The target is a DUF305 domain-containing protein from Pseudomonadota.

Target sequence: MSDVNYMRAMIPHHSIAVLTSIQAHIRDPRVRELADDSIEAQVREIAQMKRLIAELEQNPPPQLHPTCLHGCALNQLNGLRSGT

Starting binder: MTKEELLELMKKKMPEEKYEQVKNSPSLVEAIYTHLVHPEFAVDALEENSKNSPRKRALAEEFKRAYEAGDEEKENEVFLKFLMEPN

All structures and binding effects described here are computed, not measured.

The first design makes the substitution N49I in the binder's fourth helix, where the asparagine only grazes the target's I16, L19, T20 and Q23. Predicted affinity increases, and I49 is kept. The isoleucine rests against target L19, and a nonpolar side chain probably suits that leucine better than an amide does. Elsewhere, binder H35 reaches L19 as binder A45 leaves it, and the binder gains a hydrogen bond to Q23 while losing one to K50.

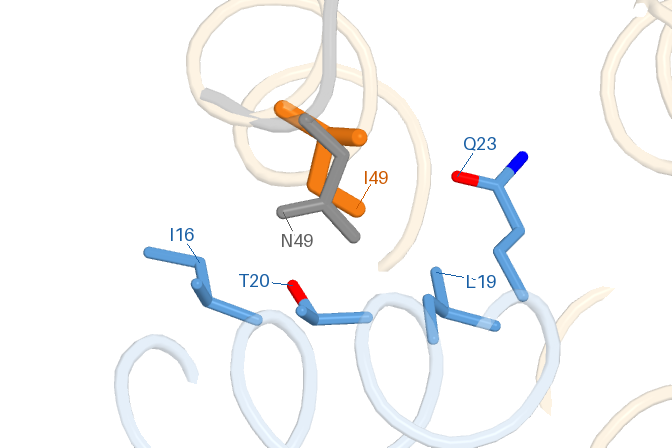
N49I beside target I16, L19, T20 and Q23, with the old side chain gray, the new one orange and target residues blue. These views use one predicted model apiece and draw its polar contacts as dashes; only those that persist from model to model count as bonds in the text.

L28M, in the third helix, replaces a leucine that leans on target I22. It outperforms the best design so far in silico and is carried forward. Methionine keeps the I22 contact, and binder K18 gains a hydrogen bond to that residue's backbone. The longer, more flexible side chain may simply fit this spot more comfortably.

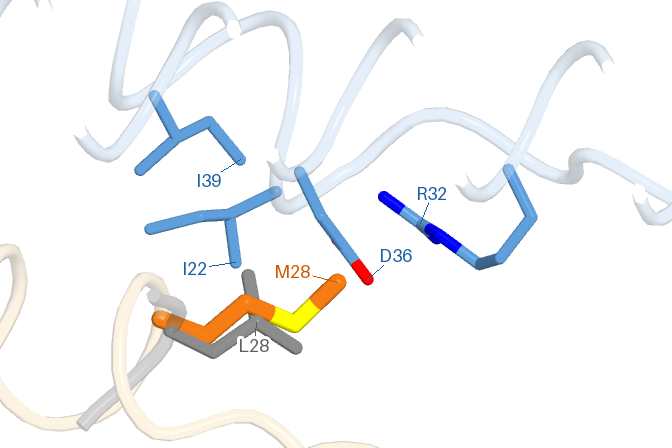
L28M with target I22, R32, D36 and I39.

E68D shortens a glutamate in the fifth helix that has no lasting contact with the target. Predicted affinity is essentially unchanged, so E68 stays. The aspartate carries the same charge and also sits clear of the interface.

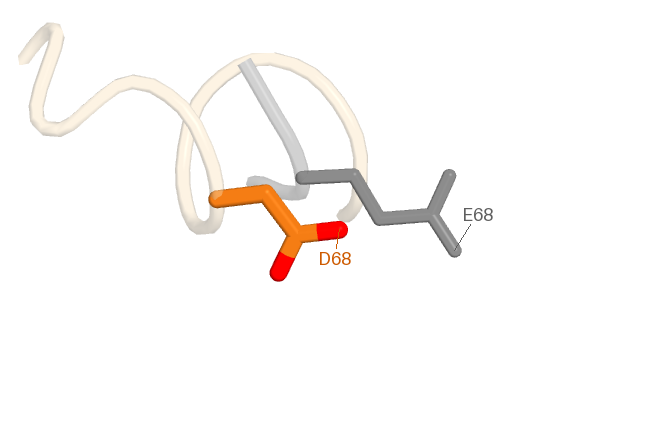
E68D, with no target residue near enough to draw.

The next design pairs K18I with A31G. The binder's lysine hydrogen-bonds to the backbone of target I22, while its alanine brushes V18, I22, I39 and V43. Together the substitutions are expected to help, and both are kept. I18 makes no steady contact and G31 only faint ones, but binder I32, H35 and I49 now meet target I22, V18 and Q23, respectively. Removing the methyl group may let the helix settle closer, though the two effects cannot be separated.

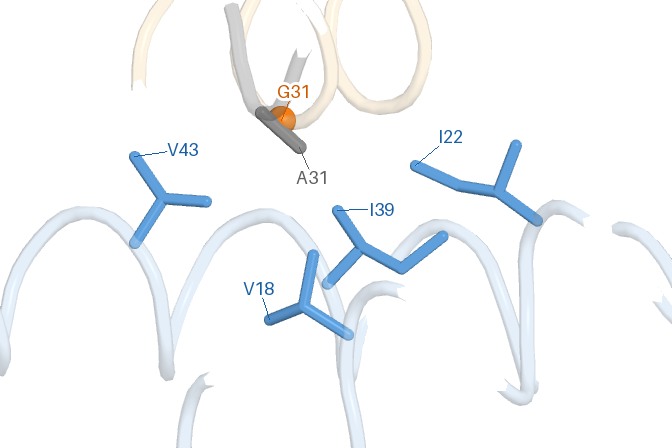
A31G facing target V18, I22, I39 and V43.

F41D puts an acid in the fourth helix, in place of a ring that lies against target I11, I46 and K50. The design performs about equally in silico and is set aside. D41 forms a salt bridge with K50, as does the neighboring binder E40, so charge pairing seems to make up for the lost hydrophobic contact.

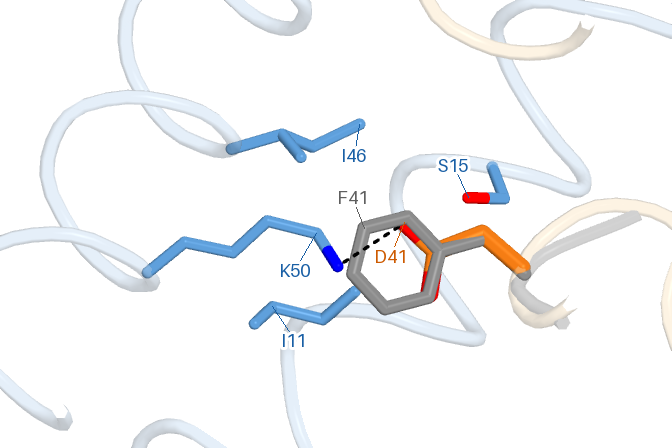
F41D near target I11, S15, I46 and K50.

S27T, F82L and E85H come together. Binder S27 sits against target D36, I39 and E40, hydrogen-bonding to both the side chain and backbone of D36; binder F82 and E85 skim target Q23 and H25, respectively. Predicted affinity decreases sharply, and none is kept. Threonine retains the serine's neighbors but not its hydrogen bonds, and binder L83 shifts from target I22 to L19. A branched side chain may fit poorly at 27, although the other substitutions could contribute.

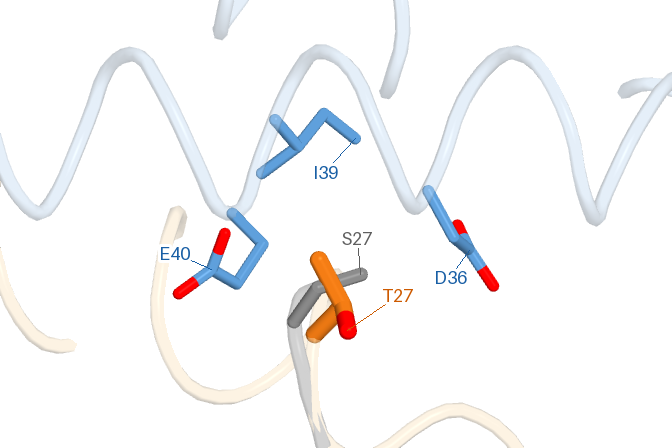
S27T against target D36, I39 and E40.

H35F changes a third-helix histidine that hydrogen-bonds to target S15 and nestles against S15, V18 and L19. This is expected to hurt badly, so H35 remains. Phenylalanine touches the same residues but cannot make the hydrogen bond, and the binder also loses contacts at target Q23 and H25. The site appears to need a polar ring that can satisfy the serine's hydroxyl.

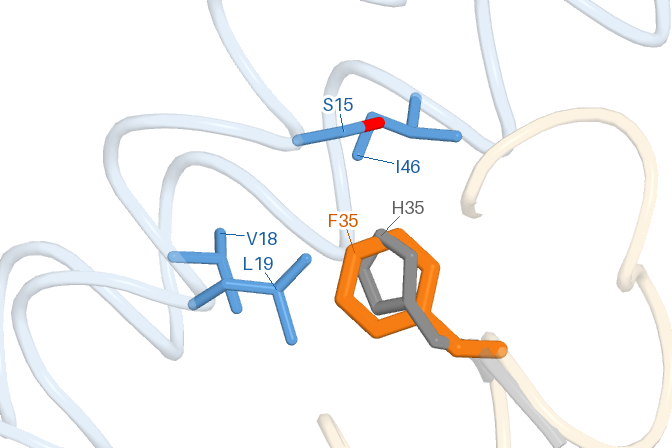
F35 replacing histidine (H35F) among target S15, V18, L19 and I46.

F41Y adds a hydroxyl to the binder ring that covers target I11, I46 and K50. Predicted affinity holds steady, and the substitution is not adopted. Tyrosine makes the same contacts, with no new hydrogen bond to the target.

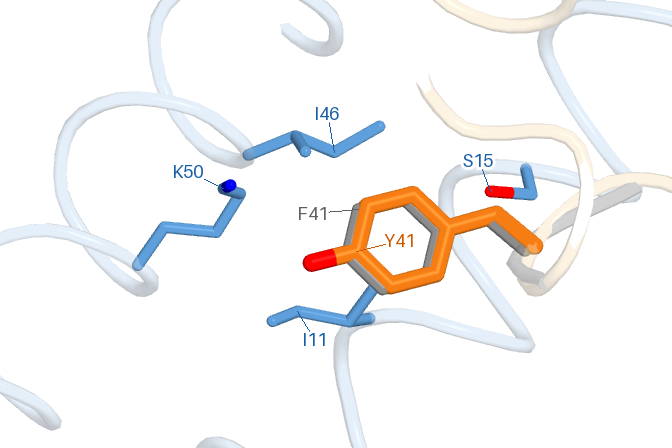
F41Y near target I11, S15, I46 and K50.

In the sixth helix, F79I and M84N replace a phenylalanine resting on target L19 and a methionine at the edge of target H25. The design underperforms by a wide margin in silico and is dropped. It cannot be placed reliably on the target, so there are no new contacts to interpret. Lost hydrophobic bulk may unsettle this helix, but the result does not single out either substitution.

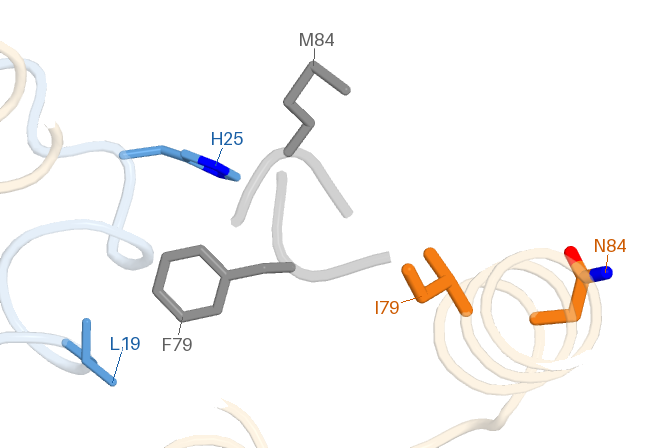
F79I and M84N laid onto the earlier design's pose, with target L19 and H25.

Next come K56R and L83S. Binder K56 hydrogen-bonds to target Q23, while binder L83 contacts target I22 and makes a backbone hydrogen bond with H25. Predicted affinity falls steeply, and both are discarded. Again the binding geometry is uncertain. Serine would offer I22 little nonpolar surface, a plausible cause, though arginine may also disturb the link to Q23.

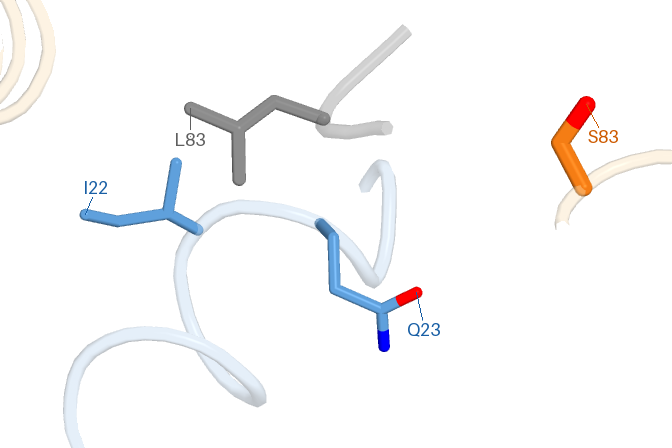
L83S overlaid on the earlier design's pose, with target I22 and Q23.

M28D, A42M and I49K alter three nonpolar binder residues. M28 lies against target I22 and R32, A42 grazes L19, and I49 spans I16, L19 and Q23. The combination is expected to hurt severely and is not retained. No trustworthy arrangement of the complex emerges. Charges at 28 and 49 would probably be costly to bury against hydrophobic side chains, and the methionine at 42 might add crowding.

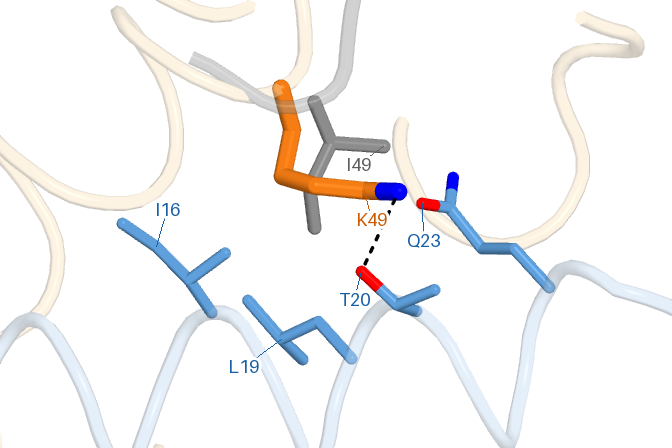
I49K with target I16, L19, T20 and Q23.

Another design combines L46I, I49V and P86G. Binder L46 and P86 lightly touch target L19 and H25, respectively, and I49 bridges I16, L19 and Q23. It underperforms the best design so far in silico, so all three are left behind. The replacements at 46 and 86 remain marginal, while V49 holds only I16. Binder H35 also loses L19, and L83 loses I22. Valine may be too short to cover this patch, though it is not tested alone.

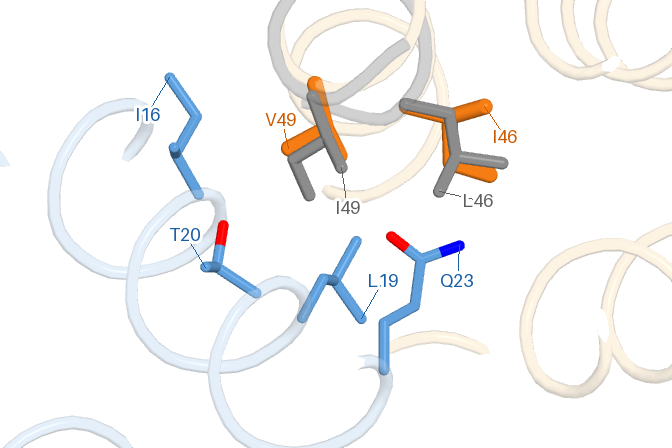
I49V and L46I beside target I16, L19, T20 and Q23.

S27V on its own replaces the third-helix serine that hydrogen-bonds to target D36 and adjoins I39 and E40. Predicted affinity decreases substantially, and the serine stays. Valine has the same neighbors but no hydrogen bonds. Like threonine, it branches close to the backbone, so crowding could explain both results, as could the lost bonds.

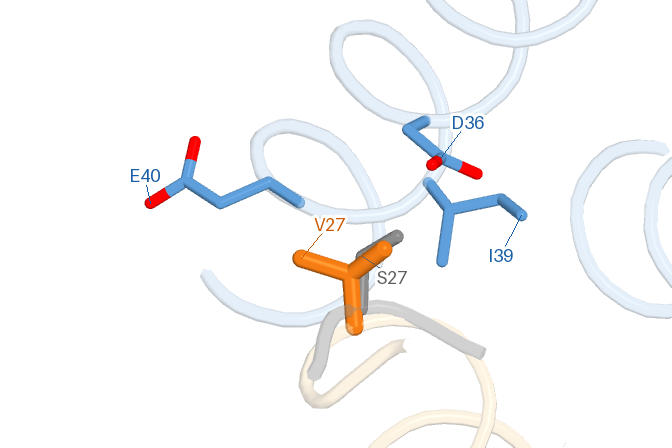
S27V against target D36, I39 and E40.

N87Q lengthens the binder's last residue, which hydrogen-bonds to the backbone of target Q23 and A24. The substitution is expected to make little difference and is passed over. Glutamine bonds to both the backbone and side chain of Q23, apparently an even trade.

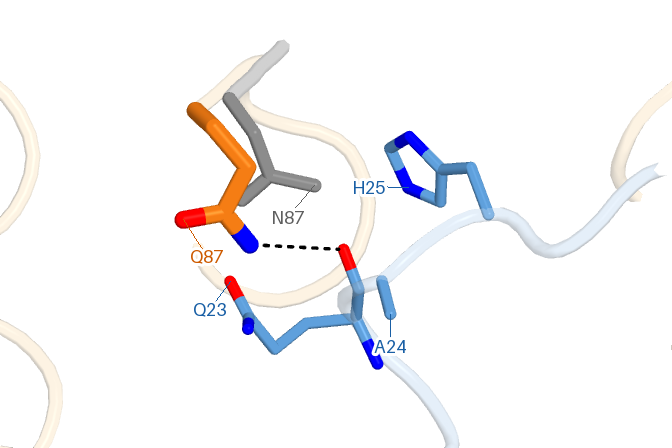
N87Q near target Q23, A24 and H25.

The following design brings together Q21D, S27A and F41D. Binder Q21 has no stable target contact, S27 hydrogen-bonds to target D36 beside I39 and E40, and F41 covers I11, I46 and K50. It outperforms the best design so far in silico, and all three are carried forward. D21 shows no steady contact here, A27 fits against target D36 and I39, and the binder's D41 and E40 both pair with K50.

Since F41D was neutral alone, the gain may come from 21 or 27. Alanine cannot make the serine's side-chain hydrogen bonds either, which suggests that bulk was the real problem with threonine and valine.

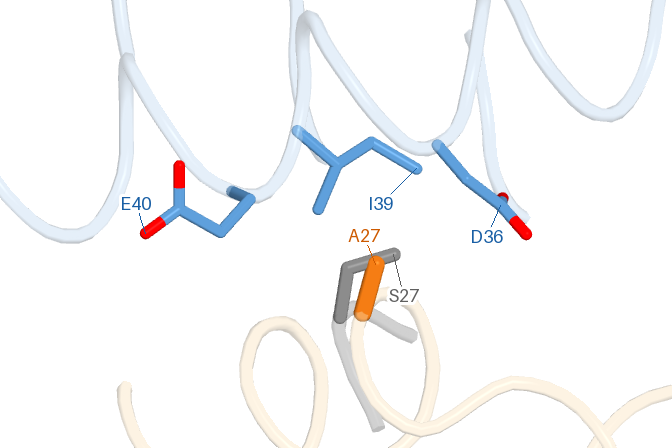
S27A against target D36, I39 and E40.

F79I returns, now with E85F. Binder F79 contacts target L19, and E85, in the binder's tail, just reaches target H25. Predicted affinity increases, and both are kept. I79 leaves the interface and F85 only brushes Q23 and H25, but binder L83 spreads onto L19 and Q23, and binder I18 meets H25. The benefit may therefore come from repacking around the substitutions. F79I is tolerated in this setting, which casts suspicion on M84N in the earlier pair.

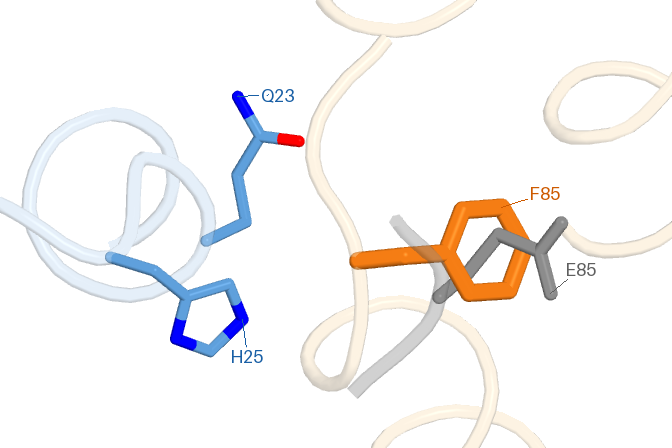
E85F beside target Q23 and H25.

E30K and F85E replace a binder glutamate that skims target V43 and the phenylalanine bordering target Q23 and H25. The pair is expected to hurt and is not kept. K30 gains a salt bridge to target E40, but binder I18 and M84 lose their hold on H25. Those losses may outweigh the new charge pair, consistent with F85 supporting this end of the interface, though neither substitution is isolated.

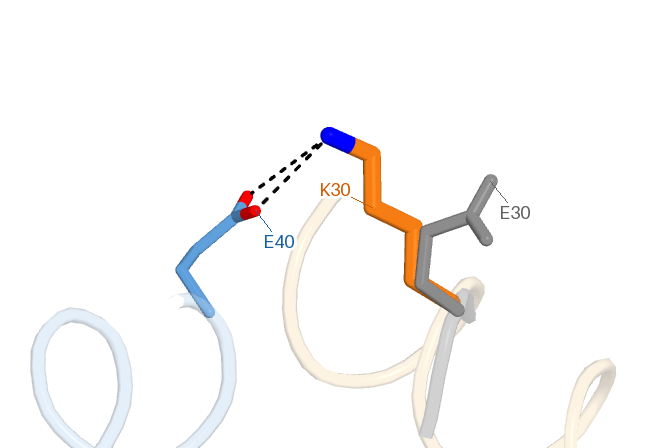
E30K with target E40.

E17D trims a second-helix glutamate that makes no persistent target contact. The design is about level in silico, and E17 stays. Aspartate preserves the charge and likewise finds no steady partner.

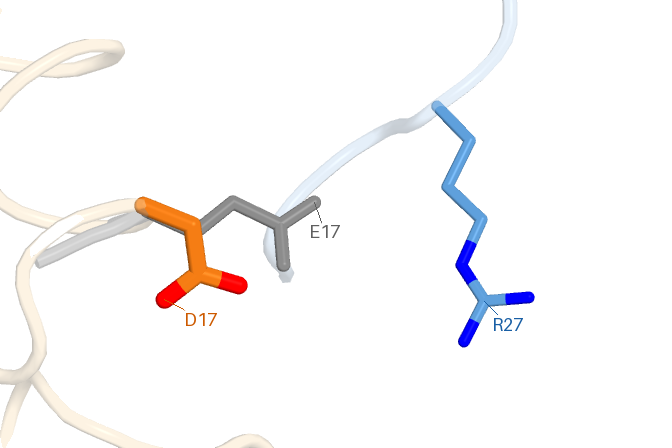
E17D with target R27.

The best design overall is the one that gained F79I and E85F, and it also carries K18I, Q21D, S27A, L28M, A31G, F41D and N49I. It far outperforms the starting binder in silico, with a confidently predicted interface in which binder D21 now forms a salt bridge with target R27.

Final binder: MTKEELLELMKKKMPEEIYEDVKNSPAMVEGIYTHLVHPEDAVDALEEISKNSPRKRALAEEFKRAYEAGDEEKENEVILKFLMFPN

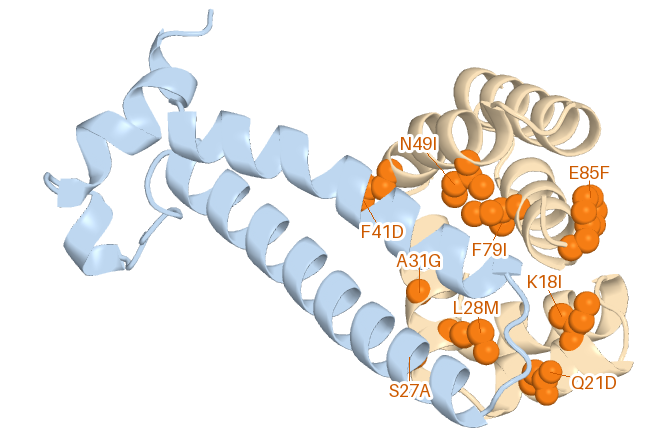
The final complex, with the target pale blue, the binder pale orange and side chains that differ from the start as orange spheres.

For this target, the predictions favor nonpolar cover over its I16, L19 and I22, supplied by binder I49, M28, I32 and L83. They favor histidine at binder position 35, where it can hydrogen-bond to target S15 while touching V18 and L19, and a small residue at 27, against target D36 and I39. Around this core, the modelled binder pairs acids with target K50 and R27 and makes hydrogen bonds to Q23 and H25. Position 41 accepts either an aromatic ring or aspartate.

The predictions argue against branched side chains at binder position 27 and a purely nonpolar ring at 35. Less certainly, because these substitutions came in groups, they discourage charges at 28 and 49, a shorter side chain at 49, and small polar residues at 83 and 84.